Scientist: The surface our minibinder covers on bacterial adenine phosphoribosyltransferase includes an exposed strand, the loop before it, a hydrophobic patch and a pair of aspartates.

Target: MDPRVDLIRSRIRDVADFPKPGILFRDITPLLSDGVAFRTAIDLLAEQARPLAPEVIVGIESRGFLFGAPLATALGIGFVPVRKPGKLPHATTREEYDLEYGTDAVEMHSDALSHGTRVLVVDDVIATGGTARATCKLVKRLGGEIVGAAFLIELTFLDGGAKLAPIPTIALVRY

Starting binder: MMAEVYDKDGNLLLVAFWRADSNEFYSRPASSVKGYKRPFTEEDLKFVDEAIAVLRELWEEEKAKR

Predicted structure:
């Protein structure tokens, strides 16, 4: 058992009986505010990502920015944001995807990637994998090569990792 | 945002995830997971429905603030 993972997990706050009795709310903000734990998370993501040799981090709005941008700095590579429609101020390419309760979309700048760029997709949590899969499709449409996806948390109960196969998936904490 | 819902005896009933800045809200009753063996009672089903409703209200309120 990796003590670095234990430290990271210890900073994910359990809030019992919120918003009502019987509900356990999980809160990652103590991790973000603890400089040692936050750096440990970024360093561990970088360690696991380095063998994939990414050239660019693509981070998913908005909590994916919190991990993707520091990870890009730690690896010495660039960062490209993926955002909800209408948030980016230049020519964009959009990818829509279905949810259980409707649809959603993501966008990135049409000129963000060169053909063959090795991309690591980053978000804070992988749940069903839908957002990450849509982002991967968007990257591929712009000529990028998906070398992996990285997350702070995997919610294994929702089986999102299977949706990304065969793309290598990194997750530091699994629930 | 992540939440788990438990019965009085500490058994998991529901896992939920949502994002305040999107249309992304997911929930799964524990009974729907492969290999889950604890049968849900009618009380469990009512509590799961109530919990989903409460969490969806929280999600909608958070979206409205953005």

Colleague: The structures, and whether each change helps or hurts binding, are computed predictions that no measurement has confirmed.

Scientist: Binder Tyr26, in the third strand, rests against target Leu99 and Thr128. How should Y26T rank against the start?

Colleague: Above it in predicted binding, so it becomes the incumbent, the design we build on. Threonine keeps target Thr128 and gives up Leu99, while binder Val15 gains target Leu158. A smaller, strand-favoring residue may let the sheet settle closer.

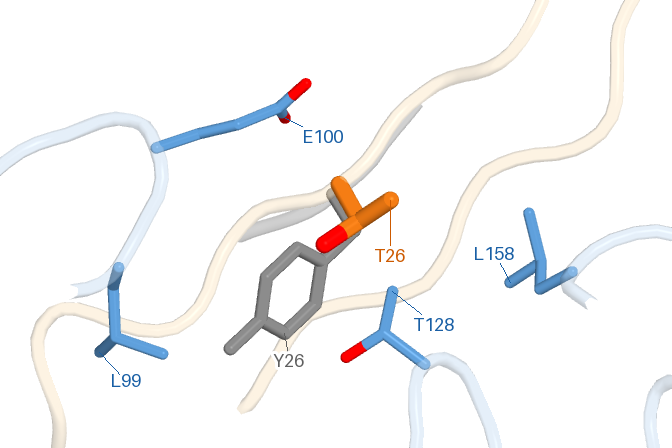
Y26T near target Leu99, Thr128 and Leu158, with the old side chain gray, the new orange and target residues blue. In every panel, a dashed line is a polar contact in that particular model; the text counts only contacts that most of the models share.

Scientist: Binder Leu12 touches target Phe157; binder Phe17 covers target Val125, Ala127 and Leu155; binder Asp21 grazes target Ser62 and Lys84; binder Thr26 meets target Thr128. Would L12I, F17W, D21N and T26M together compromise the hold?

Colleague: Unlikely; the predicted hold is similar, and the incumbent stays. On the target, isoleucine keeps Phe157, tryptophan covers Ala127, Thr128 and Leu158, asparagine's backbone hydrogen-bonds to Lys84, and methionine reaches Leu99 and Glu100. Losses elsewhere, including contact with target Tyr101, may offset the gains.

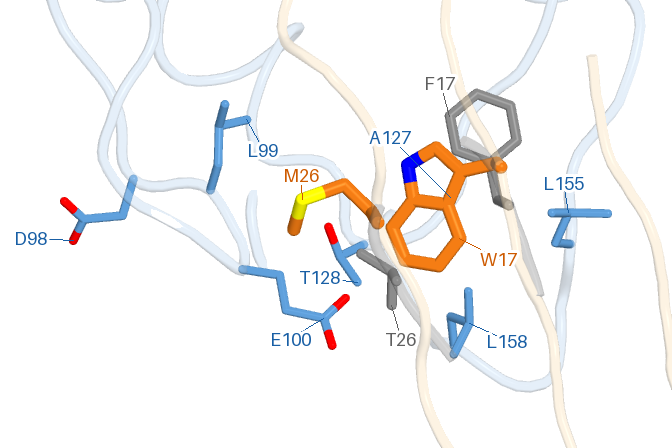
F17W and T26M near target Leu99, Glu100, Ala127, Thr128 and Leu158.

Scientist: The binder's first strand pairs with the target through Met2 and Tyr6, whose side chains contact target Arg26, Ile153, Leu155 and Leu24. Does combining M2Y and Y6S with L12G and T26M cost us anything?

Colleague: Yes, predicted binding falls sharply, with no reliable placement of the binder. Crowding by tyrosine or packing lost to serine and glycine could contribute, but no single change can be blamed.

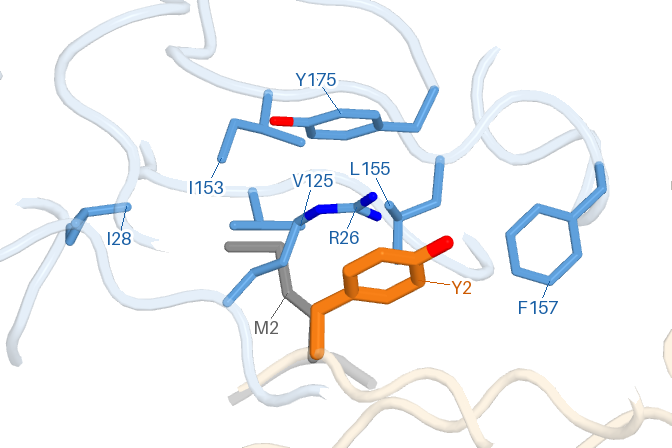
M2Y near target Arg26, Ile153 and Leu155.

Scientist: Back on the incumbent, where does F17Y rank? That second-strand ring lies on target Val125, Ala127 and Leu155.

Colleague: Level in predicted binding, so it is not kept. Tyrosine covers the same residues, suggesting that the ring does the work.

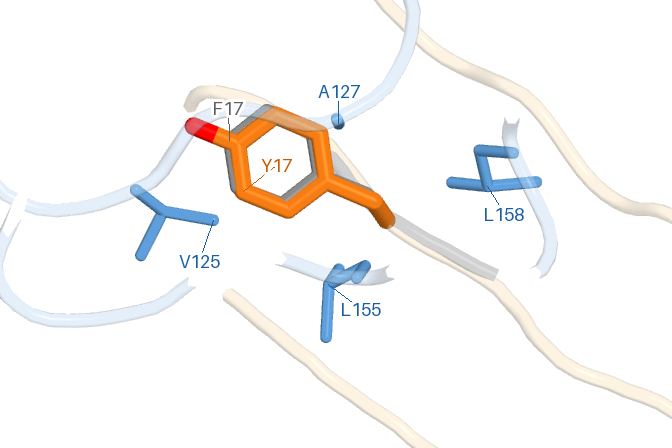
F17Y near target Val125, Ala127 and Leu155.

Scientist: Leu55, in the binder's helix, touches target Pro19 and Ile23. Would L55F compromise the hold?

Colleague: Unlikely; the hold is predicted to tighten, and this mutant takes over. The ring keeps target Ile23 and trades Pro19 for target Phe25, which binder Ala3 and Leu58 now also touch. It probably completes a hydrophobic cluster.

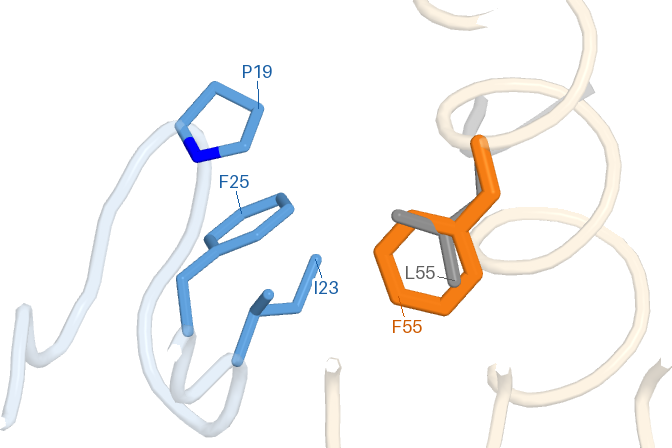
L55F near target Pro19, Ile23 and Phe25.

Scientist: With binder Phe17 still on its hydrophobic patch, does F17Y cost anything in this background?

Colleague: No cost; predicted binding holds, and the incumbent remains. The ring's partners are unchanged. Binder Glu24 gains target Leu99, perhaps offsetting losses that include binder Arg19's bonds to target Asp124 and Val125.

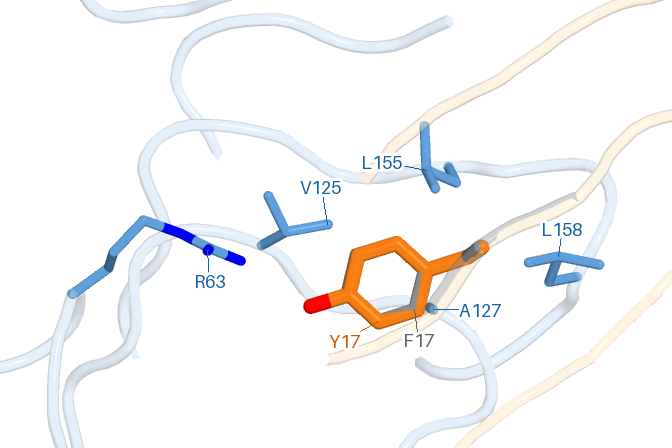
F17Y near target Asp124, Val125, Ala127 and Leu155.

Scientist: Phe47, in the binder's helix, only brushes target Pro21, Gly22 and Ile23. How should F47I rank?

Colleague: Level with the incumbent, as modelled, and it is set aside. Isoleucine makes no lasting target contact. Target Lys20 loses its salt bridge to binder Glu50 but gains binder Val54. The ring seems to contribute little.

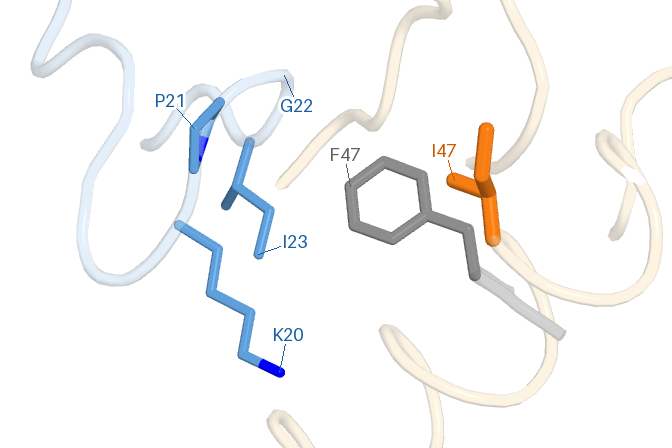
F47I near target Lys20, Pro21, Gly22 and Ile23.

Scientist: Further along the helix, binder Val54 sits against target Pro19. Would V54I loosen the grip?

Colleague: Unlikely; a tighter grip is predicted, and the change is carried forward. Isoleucine touches both Pro19 and Lys20 of the target, and binder Phe47 settles on target Gly22. The extra carbon probably fills space against this loop.

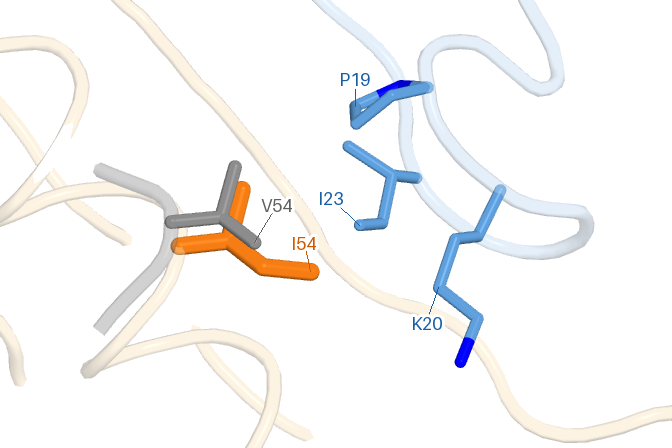
V54I near target Pro19, Lys20 and Ile23.

Scientist: Binder Glu4 pairs with target Leu24's backbone and forms a salt bridge with target Arg26, while the binder's own Phe25 meets target Tyr101. Do E4Y and F25H, with F17L on the patch and I54W against the loop, cost us binding?

Colleague: Yes, the predicted loss is large, so the mutant is dropped. No dependable complex emerges. Removing the salt bridge while reshaping several hydrophobic contacts may be too disruptive.

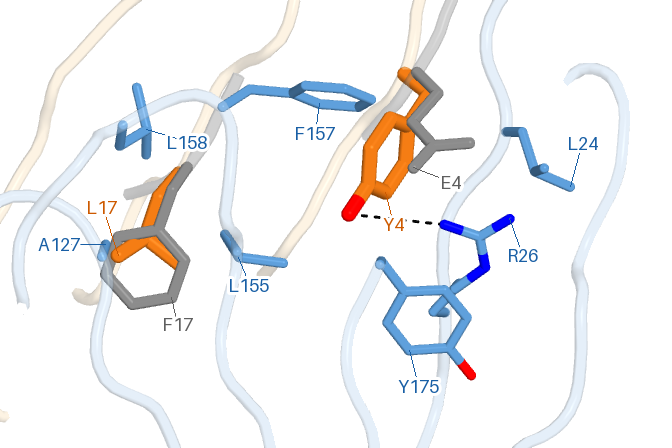
E4Y and F17L near target Leu24, Arg26, Ala127 and Leu155.

Scientist: Lys46, in the binder's helix, has no persistent target partner. Where does K46A rank?

Colleague: Level in the predictions, so lysine stays. Alanine has no partner either, which probably explains the indifference.

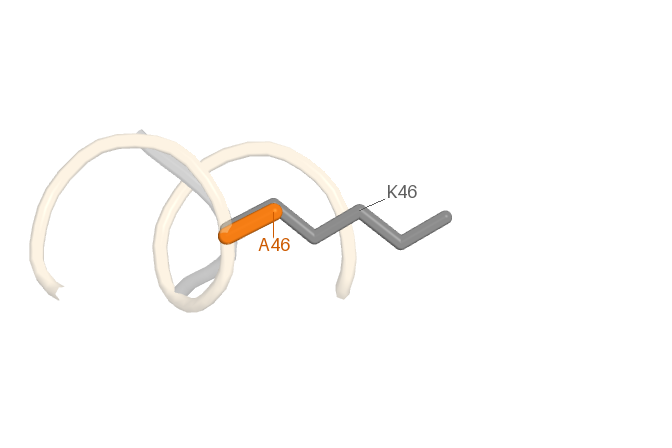
K46A, with no target residue close enough to draw.

Scientist: Binder Met2 pairs with target Arg26's backbone and nestles among target Arg26, Val125, Ile153 and Leu155. Would M2I compromise the hold?

Colleague: Unlikely; the expected hold stays the same, as does the incumbent. Isoleucine preserves all those contacts, so another aliphatic residue of similar size apparently serves.

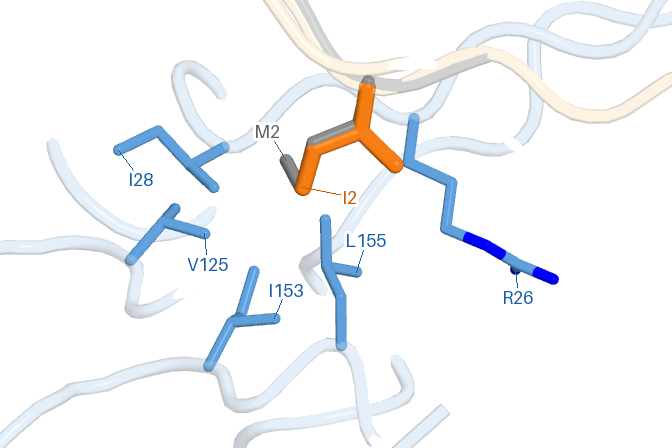
M2I near target Arg26, Val125, Ile153 and Leu155.

Scientist: Pro29, in the binder's third strand, just skims target Phe157. Does P29F cost anything?

Colleague: Yes, predicted binding weakens, and proline is retained. Phenylalanine finds no stable target contact. The contacts explain little here; proline may help shape the neighboring binder loop.

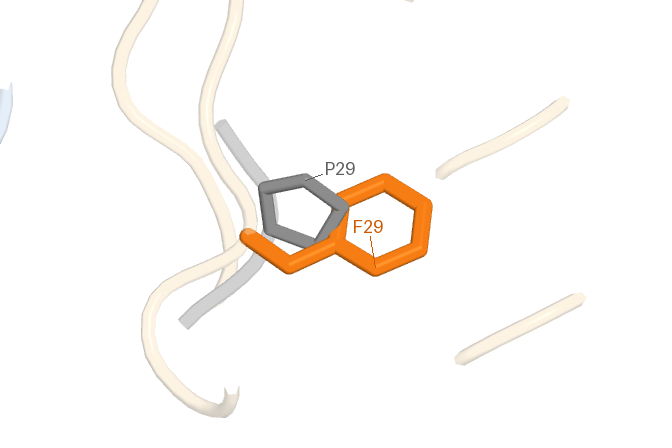
P29F, with no target residue within drawing range.

Scientist: Binder Phe17 still covers target Val125, Ala127 and Leu155. How does F17Y rank now that the binder carries Ile54?

Colleague: Level in computed binding, and it is not adopted. The ring keeps its partners. Binder Arg19 loses its bonds to target Asp124 and Val125, suggesting that those particular links are dispensable.

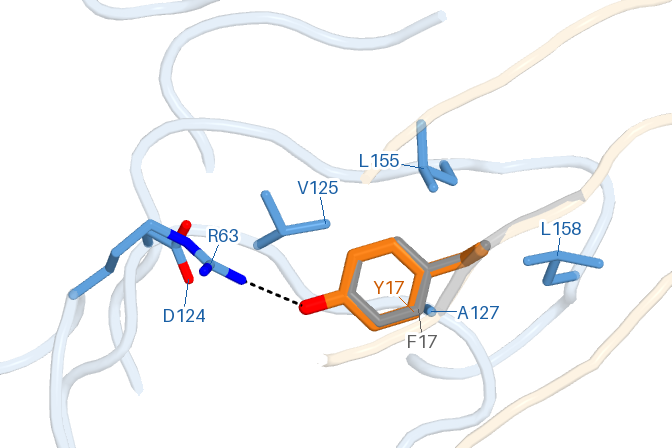
F17Y near target Arg63, Asp124, Val125 and Ala127.

Scientist: In a binder loop, Arg19 forms salt bridges with target Asp123 and Asp124, and binder Glu24 hydrogen-bonds to target Thr131. Would R19M and E24D compromise the hold, together with L12E at target Phe157 and F55I at target Ile23 and Phe25?

Colleague: Yes, severely, by prediction, and the incumbent stands. The binder's position becomes uncertain. Lost charge pairing, a carboxylate beside a hydrophobic ring and shortened side chains are all plausible causes.

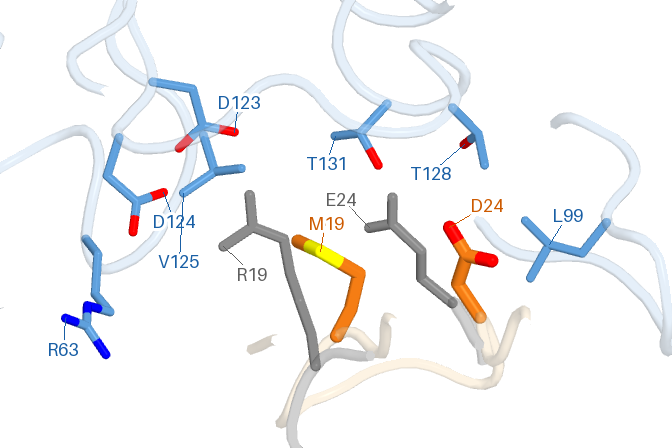
E24D and R19M near target Asp123, Asp124 and Thr131.

Scientist: Take M2Y and Y6L along the paired strand, R19Y at the target's aspartates, and T26K, where threonine now touches target Thr128 and Leu158. Is there a cost?

Colleague: Yes, a heavy predicted loss, and none is kept. Without a trustworthy arrangement, I can only suspect poor fit along the strand or the missing arginine. Each of these changes lacks a test on its own.

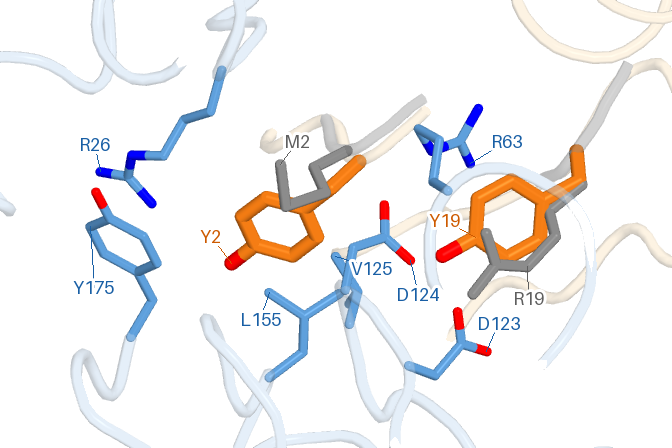
M2Y and R19Y laid onto the earlier design's pose, near target Arg26, Asp123, Asp124 and Leu155.

Scientist: In the binder's helix, Arg56 lies against target Tyr101 and hydrogen-bonds to it, and binder Leu58 grazes target Phe25. Binder Ser31, in a loop, has no regular partner. How do S31N, R56L and L58M rank, combined with F17Y on the patch?

Colleague: Above the incumbent in predicted binding, so all are kept. Methionine rests on target Phe25, leucine keeps target Tyr101 without the hydrogen bond, tyrosine keeps the patch, and asparagine stays unengaged. Binder Ser22 gains a hydrogen bond to target Asp104, while binder Arg19 loses target Asp124 and Val125. Since F17Y alone is neutral, better helix packing is a reasonable guess, though the credit cannot be assigned.

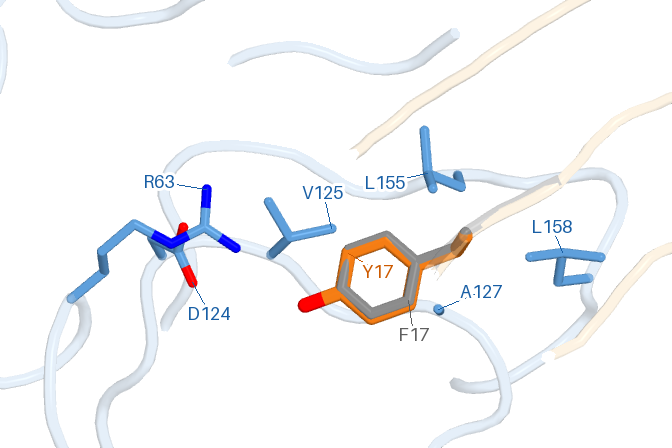
F17Y near target Val125, Ala127, Leu155 and Leu158.

Scientist: Which design is best overall?

Colleague: That mutant, with predicted binding far above the start. It carries F17Y, Y26T, S31N, V54I, L55F, R56L and L58M.

Final binder: MMAEVYDKDGNLLLVAYWRADSNEFTSRPANSVKGYKRPFTEEDLKFVDEAIAIFLEMWEEEKAKR

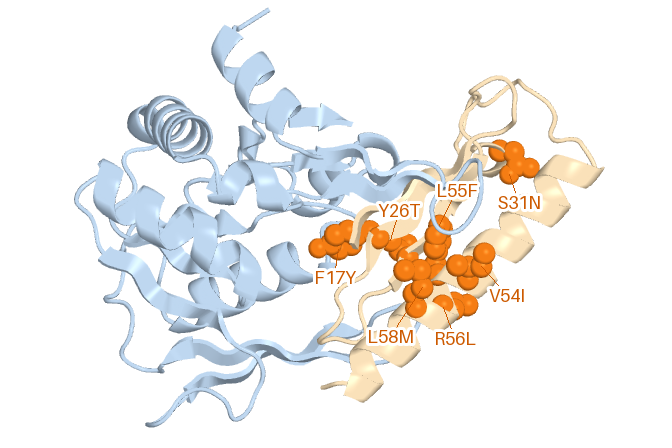
The final complex, with the target pale blue, the binder pale orange and side chains that differ from the start as orange spheres.

Scientist: What does this target want from a binder?

Colleague: The predictions favor a strand that pairs through binder positions 2, 4 and 6, with methionine or isoleucine at 2 and glutamate at 4 facing target Arg26. They favor threonine over tyrosine at binder position 26, and accept phenylalanine or tyrosine at 17. On the binder's helix, they prefer Ile54 against target Pro19 and Lys20, and Phe55 against target Ile23 and Phe25, possibly helped by hydrophobic residues at 56 and 58.

They also favor keeping binder Pro29 and, less certainly, binder Arg19 beside target Asp123 and hydrophobic cover for target Phe157. Avoid combinations that strip salt bridges or hydrophobic packing while resizing other interface residues, since those bring the largest predicted losses.